Designing a minibinder against a MarR family regulator

The target is a MarR family transcriptional regulator from Paenibacillaceae: MSVEKKIIAKQLMESYFQSQVGGNMMQNRSIYNQKPGEIMVLYFISTNVKDDSPGLKVSEISGKLNVTPPTVTQHINSLEAQALVERHADPADRRVVRILLSDKGKKYIQRINEARLNMFVGLVKHLGEEESLLFAEMMRKASDYMLTQQEFYIRNFIVDETDEK

The starting design is an 83-residue minibinder: SEEEELRKILKELGFSEKKQDELISIFSKYPMALEFAIEQLSDKIKQGKSKEEIRIQTYRYAFLFDVLGPFFGDDLLIFLASQ

Predicted starting complex, target first:
């Protein structure tokens, strides 16, 4: 029956909007000191460079993040000025430059990850262990579903309602 | 301001004033979402993407912050970098 599903959907919608209005934002202020593109480059390097790797080329970062090489270079220049990344010559071809996290960059990311983990430790204490695991699974399932609905959202919420102007 | 800068970009891309207001409202809810939008849309323009493609991508970004932002905030940037 569509009526029963509409009642459940209304309850989900109200709970979701209550969390937004009630100020249960996981972040009210950014914990990062860098620009968005700098954060993306920094974390991409962190995730994709292992301890014995020679690092990443600008072309690899540009391709993965779908950002032009000049823009990636601009972000790397800024991160290097902050001492968060380092440029090194490629072992096989000294004309090729590869990007690695500096020791300071590794510690910076670790500090942010630890601060975020500490916030979630408090949440686990509040909710309880079993409830927290269920919540994490339900959040993953909900986000996965919502990502599949992106095209529908665009067509019916933002795009299709612009015909008046 | 960042709102004014984003609005100028949105106007150049052909969004109506009503849509400019709606998009600014979504991106203004999170500390870095405005700056993210400015950087990404400016880069797409530099890439030579068509205005229509960039407008569609703008809506995709707005969807992510509007729907997933309450749970992830600025960490959406880490998710996007980790795909």
């Amino acid at each position: 029956m569509s009526v029963e599903k509409k009642i459940i959907a209304k309850q989900l919608m109200e709970s979701y909007f209550q969390s937004q209005v009630g100020g249960n934002m996981m972040q009210n202020r950014s914990i990062y000191n860098q620009k968005p593109g700098e954060i993306m480059v920094l974390y991409f390097i962190s995730t994709n460079v292992k301890d014995d790797s020679p690092g990443l080329k600008v072309s690899e970062i540009s391709g993965k993040l779908n950002v032009t090489p000049p823009t990636v270079t601009q972000h790397i220049n800024s991160l290097e000025a902050q001492a968060l990344v380092e440029r090194h010559a490629d072992p096989a071809d000294r004309r090729v430059v590869r990007i690695l996290l500096s020791d300071k960059g590794k510690k910076y990311i670790q500090r942010i990850n630890e601060a975020r983990l500490n916030m979630f430790v408090g949440l686990v204490k509040h909710l309880g262990e079993e409830e927290s695991l269920l919540f994490a699974e339900m959040m993953r399932k909900a986000s996965d579903y919502m990502l599949t609905q992106q095209e529908f959202y665009i067509r019916n919420f933002i795009v299709d309602e612009t015909d008046e102007k | 301001s960042e709102e004014e800068e984003l609005r100028k970009i949105l106007k150049e891309l052909g969004f109506s004033e009503k849509k400019q207001d709606e998009l600014i409202s979504i991106f203004s809810k999170y500390p870095m979402a405005l700056e993210f939008a400015i950087e990404q849309l400016s880069d797409k323009i530099k890439q030579g993407k068509s205005k229509e493609e960039i407008r569609i991508q703008t809506y995709r970004y707005a969807f992510l912050f509007d729907v997933l932002g309450p749970f992830f905030g600025d960490d959406l940037l880490i998710f996007l970098a980790s795909q």

The site combines hydrophobic patches around the target's Pro36, Met40 and Tyr43 and from Met139 to Ile154 with polar groups such as Asn66, Thr68 and Arg116. The binder meets it mainly through helices 3, 4 and 5. All structures and outcomes here come from computational prediction, so real binding could differ.

Each step makes substitutions in the parent sequence, the best design so far.

What does Asp66→Ala + Ser82→Ala do to the starting design? Predicted affinity rises, and this becomes the parent sequence. In binder helix 4, Asp66 hydrogen-bonds to the target's Tyr153, whereas Ala66 uses its backbone to bond with the target's Tyr16 and Gln20. A small, uncharged side chain may let the helix settle there. Position 82, in helix 5, only grazes the target before and after. Neither substitution can be credited alone.

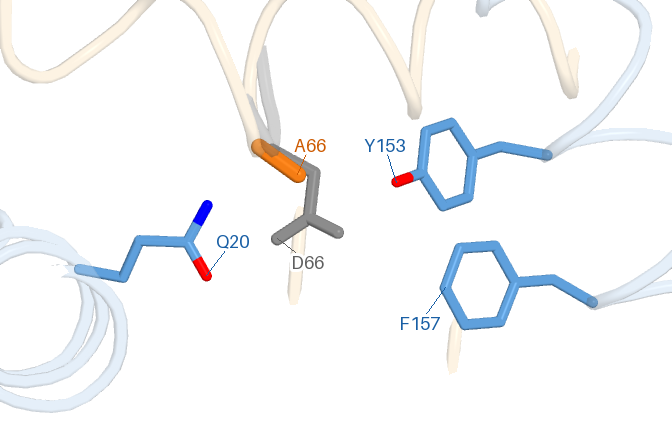
Asp66→Ala near the target's Gln20, Tyr153 and Phe157, with the old side chain gray, the new one orange and target residues blue. Each close-up shows one of several predicted models, with close polar atoms joined by dashes; some don't hold up in repeat predictions, and the text doesn't count them.

How does Glu39→Phe + Ala81→Arg fare? Predicted affinity falls, so the pair is dropped. In helix 3, Glu39 hydrogen-bonds to the backbone of target Gly37; Phe39 gives that up to lie against Gly37, Val67, Thr71 and His75. In helix 5, Ala81 touches target Met40, while Arg81 reaches Phe44. The lost bond or a charge beside hydrophobic residues could be responsible.

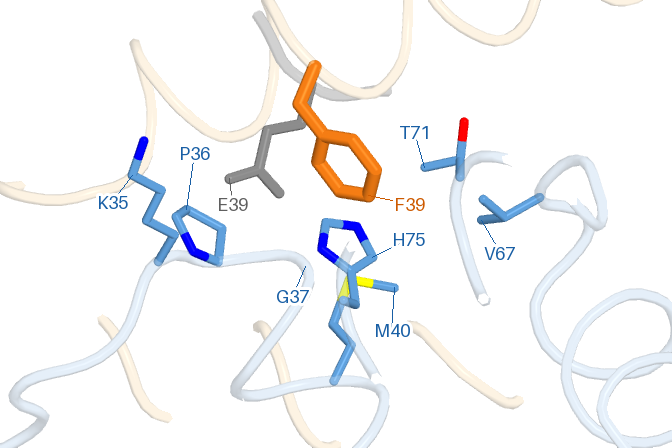
Glu39→Phe among the target's Gly37, Val67, Thr71 and His75.

What follows from Met32→Leu + Ala66→Asp? The binder shifts and predicted affinity falls, leaving the parent sequence unchanged. Flexible Met32, in helix 3, spans the target's Ser30, Lys35, Pro36 and Ile39, but branched Leu32 keeps only Pro36. Restoring Asp66 also loses the backbone bonds to target Tyr16 and Gln20. Either loss could matter.

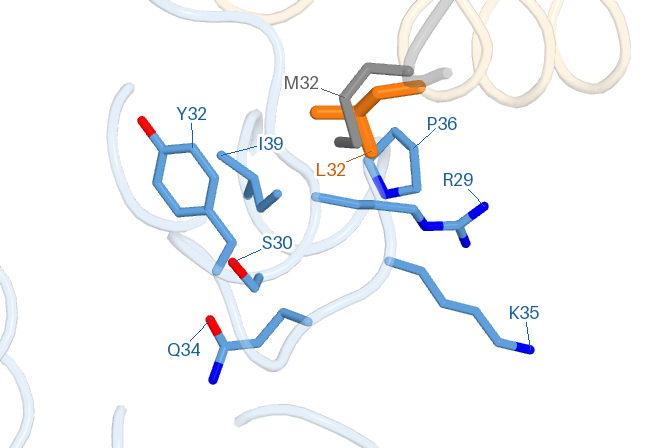
Met32→Leu beside the target's Ser30, Lys35, Pro36 and Ile39.

What about Asp74→Gly + Ile78→Leu, both in helix 5? Predicted affinity falls, and neither is kept. Leu78 rests on the target's Tyr32 and Tyr43 just as Ile78 does. Gly74, however, loses the aspartate's hydrogen bond to the backbone of target Ile31 and its contact with Tyr32, making it the likelier cause.

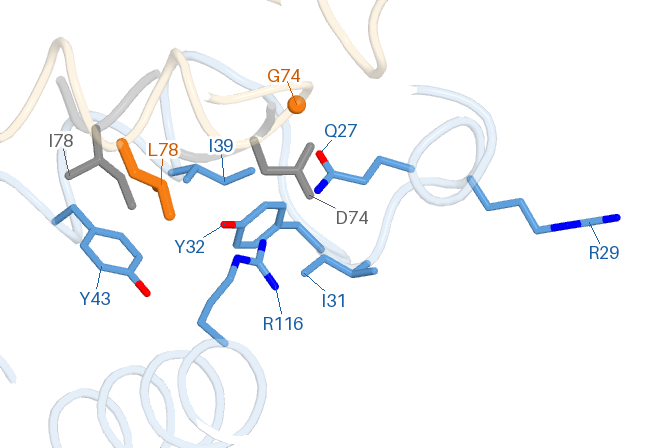
Asp74→Gly + Ile78→Leu near the target's Ile31, Tyr32, Tyr43 and Arg116.

Where does Leu64→Tyr + Leu76→Glu lead? Predicted affinity rises, giving a new parent sequence with a shifted pose. Position 64, in helix 4, only brushes the target's Leu147 and Gln150 with either side chain. In helix 5, Leu76 has no lasting contact, but Glu76 lies against target Tyr43. That contact may help, as may the repositioning, though the substitutions' shares cannot be separated.

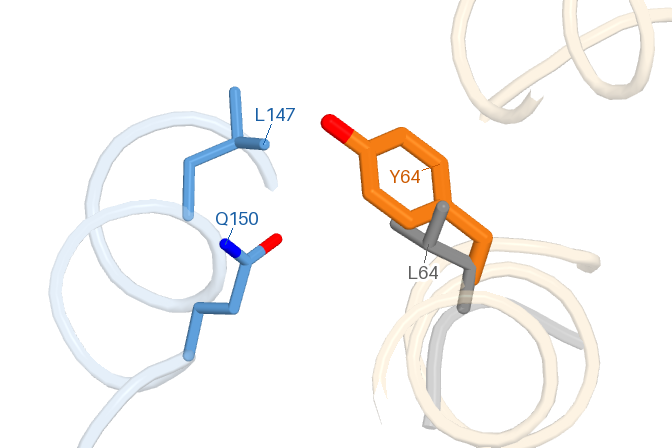
Leu64→Tyr beside the target's Leu147 and Gln150.

How does the design respond to Asp74→Gly + Leu77→Ile? Predicted affinity falls sharply, and the pair is discarded. In this parent sequence, Asp74 hydrogen-bonds to target Ser30 and forms a salt bridge with Arg116; glycine does neither. Position 77, also in helix 5, has no stable target contact before or after.

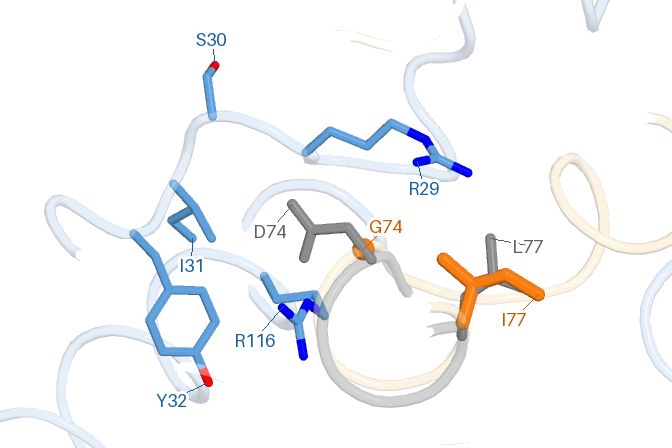
Asp74→Gly + Leu77→Ile near the target's Ser30, Tyr32 and Arg116.

What comes of Glu35→Arg + Phe63→Met? The parent sequence stays, because predicted affinity falls. In helix 3, Glu35 touches the target's Lys35 and Pro36, while Arg35 keeps only Pro36, perhaps repelled by the lysine. In helix 4, Phe63 covers target Gln149, Gln150 and Tyr153, whereas Met63 meets Gln150 and Ile154. Losing the contact between aromatic rings may also cost something.

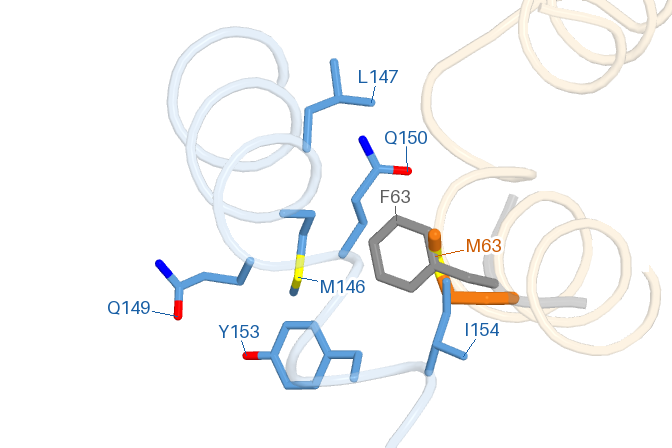
Phe63→Met among the target's Gln149, Gln150, Tyr153 and Ile154.

What does Asp74→Gly do alone? Predicted affinity falls, so the aspartate stays. Gly74 merely grazes target Asn28, with the links to Ser30 and Arg116 gone. The fall is smaller than with Leu77→Ile included, suggesting that Ile77 carries its own cost, which its contacts do not explain.

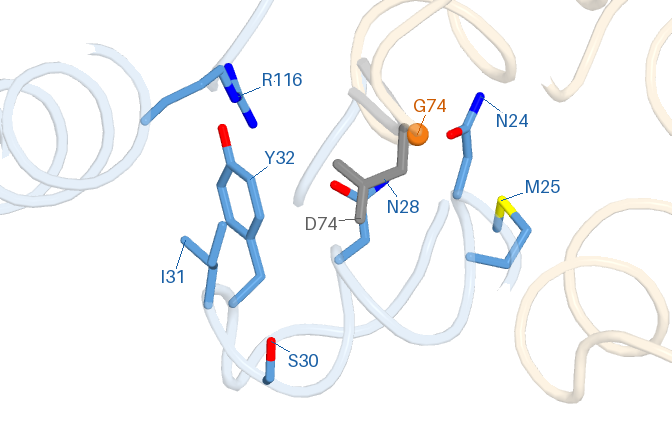
Asp74→Gly near the target's Asn28, Ser30 and Arg116.

And what of Asp74→Asn, which keeps the size but removes the charge? Predicted affinity falls steeply, and it is set aside. Asn74 rests against target Gln27 instead of engaging Ser30 and Arg116. With glycine, this suggests that the negative charge matters, although the contacts leave unclear why asparagine fares worse.

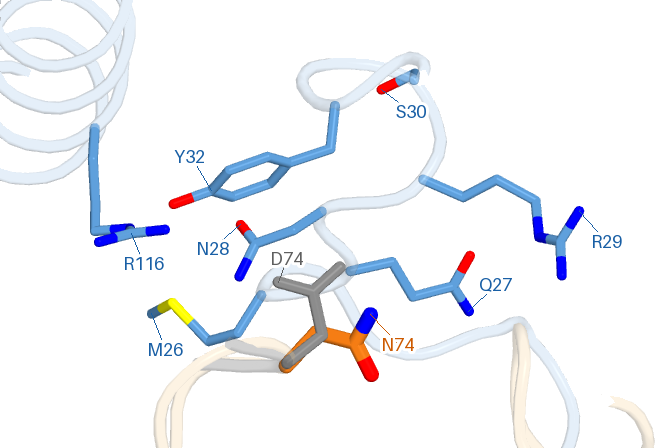
Asp74→Asn near the target's Gln27, Ser30 and Arg116.

What happens with Phe63→Leu + Asp74→Asn? Predicted affinity again falls a long way, and the parent sequence stands. The pose moves, Leu63 keeps target Gln150 but loses Gln149 and Tyr153, and Asn74 again misses Ser30 and Arg116. Since Asn74 alone causes a large fall, this step says little about leucine.

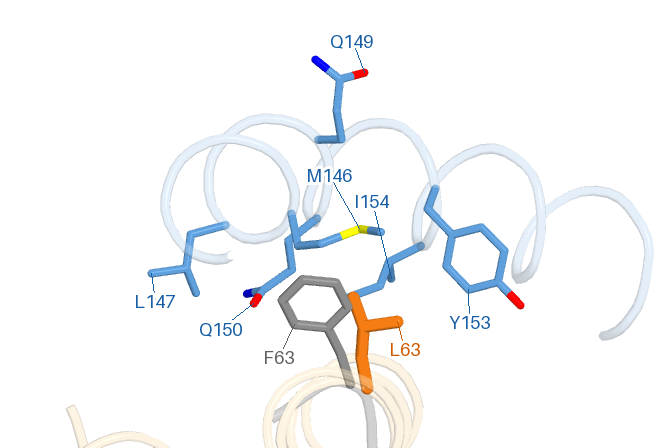
Phe63→Leu beside the target's Gln149, Gln150 and Tyr153.

How does Lys44→Gln, in helix 3, compare? Predicted affinity holds about level, and it is not adopted. Lys44 hydrogen-bonds to the backbone of target Asn66, which Gln44 hardly reaches. The binder's Lys49 now bonds to Asn66, possibly compensating.

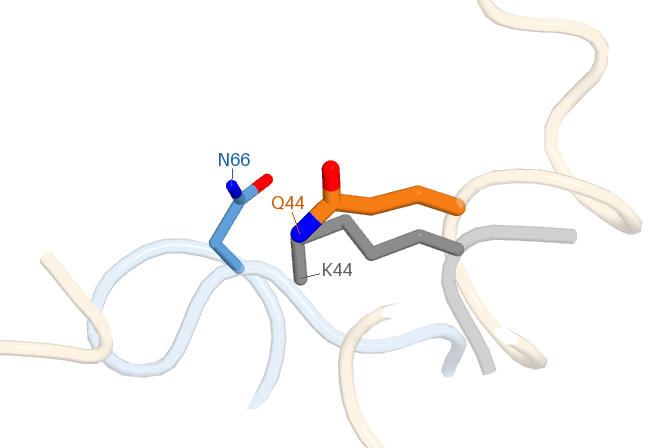
Lys44→Gln beside the target's Asn66.

What is the effect of Gln47→Leu, a turn further along? Predicted affinity is essentially unchanged, so the parent sequence keeps Gln47. Leucine cannot make glutamine's hydrogen bond to the backbone of target Asn66, but still sits against Thr68. That bond appears dispensable, or is offset by new contacts elsewhere.

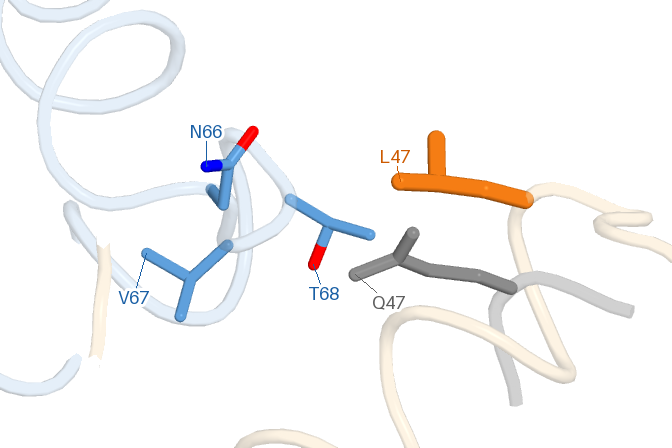
Gln47→Leu near the target's Asn66, Val67 and Thr68.

What does Lys29→Arg + Ala66→Leu bring? Predicted affinity stays about the same, and neither is carried forward. Position 29, in helix 2, makes no lasting target contact either way. Ala66 now only skims target Tyr153, while Leu66 makes backbone bonds to Tyr16 and Gln20. Such bonds need no particular side chain, and this position seems to have room for more than alanine.

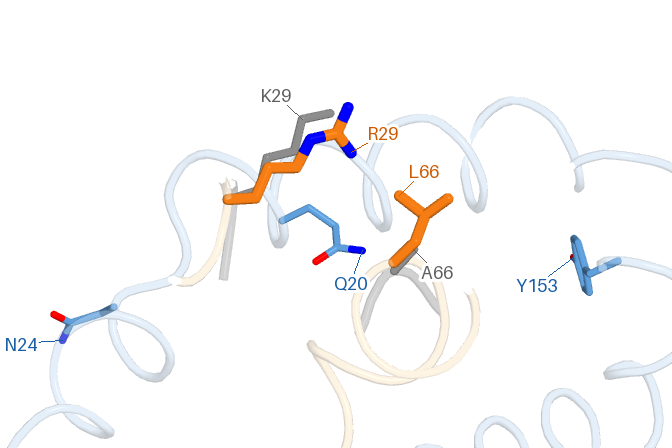
Lys29→Arg + Ala66→Leu with the target's Gln20, Asn24 and Tyr153.

How do Leu68→Phe + Phe79→Trp turn out? Predicted affinity falls heavily, and both are dropped. In helix 4, position 68 moves from the target's Met146 and Leu147 to Ser143 and Leu147. In helix 5, Trp79 retains the phenylalanine's contacts with target Tyr43, Phe44 and Leu65 but loses Lys64. Binder Phe36 also leaves target Met40, so one or both larger side chains may disturb the wider fit.

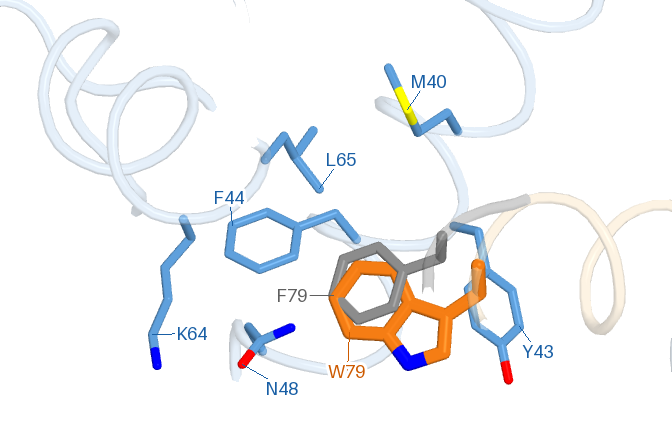
Phe79→Trp among the target's Tyr43, Phe44, Lys64 and Leu65.

What does Gln40→Met do in helix 3? Predicted affinity rises, and the substitution joins the parent sequence. Binder Gln40 only brushes the target's Met40, Leu65, Asn66 and Val67, whereas the new methionine settles against Val67. A flexible, nonpolar side chain probably suits this largely hydrophobic patch better than an amide.

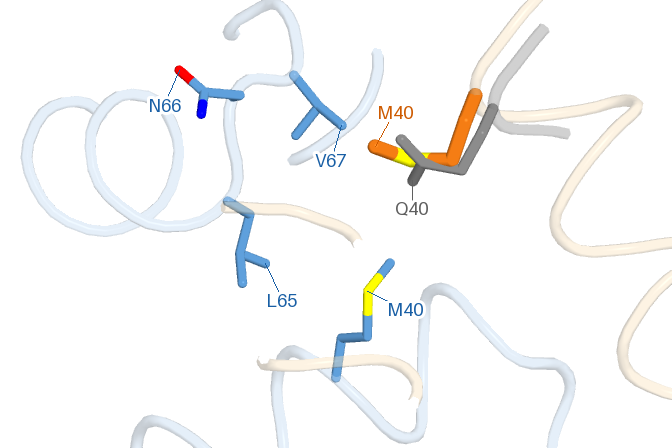
Gln40→Met beside the target's Met40, Leu65, Asn66 and Val67.

The best design overall carries Gln40→Met + Leu64→Tyr + Asp66→Ala + Leu76→Glu + Ser82→Ala. Its predicted affinity is far above the starting design's, and its interface is modelled with confidence.

Its sequence is: SEEEELRKILKELGFSEKKQDELISIFSKYPMALEFAIEMLSDKIKQGKSKEEIRIQTYRYAFYFAVLGPFFGDDELIFLAAQ

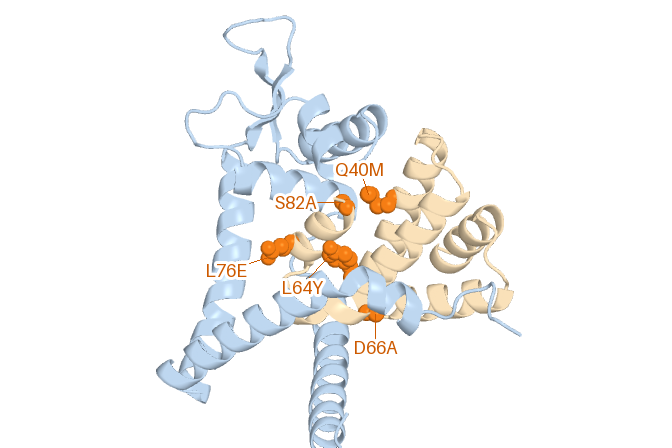
The final complex, with the target pale blue, the binder pale orange and side chains that differ from the start as orange spheres.

What, then, does this target want? The predictions most clearly favor a negatively charged aspartate at binder position 74, facing target Arg116, and methionine at 40, against target Val67. They also favor Tyr64 with Glu76 and Ala66 with Ala82, though only as pairs.

In the modelled interface, the binder's hydrophobic Met32, Phe36 and Ile78 cover the region around target Pro36. Binder Phe79 sits against target Tyr43 and Phe44, while binder Phe63, Leu68 and Phe71 line the target helix from Met139 to Tyr153. Polar contacts come from binder Asp43 to target Thr68 and Thr71, Glu39 to target His75, and Asp75 to target Arg116. Binder positions 44 and 47 appear tolerant.

The predictions argue against glycine or asparagine at binder position 74. With less certainty, since these changes come in pairs, they disfavor enlarging 68 and 79, returning aspartate to 66, placing arginine at 35 or 81, and replacing Met32, Glu39 or Phe63.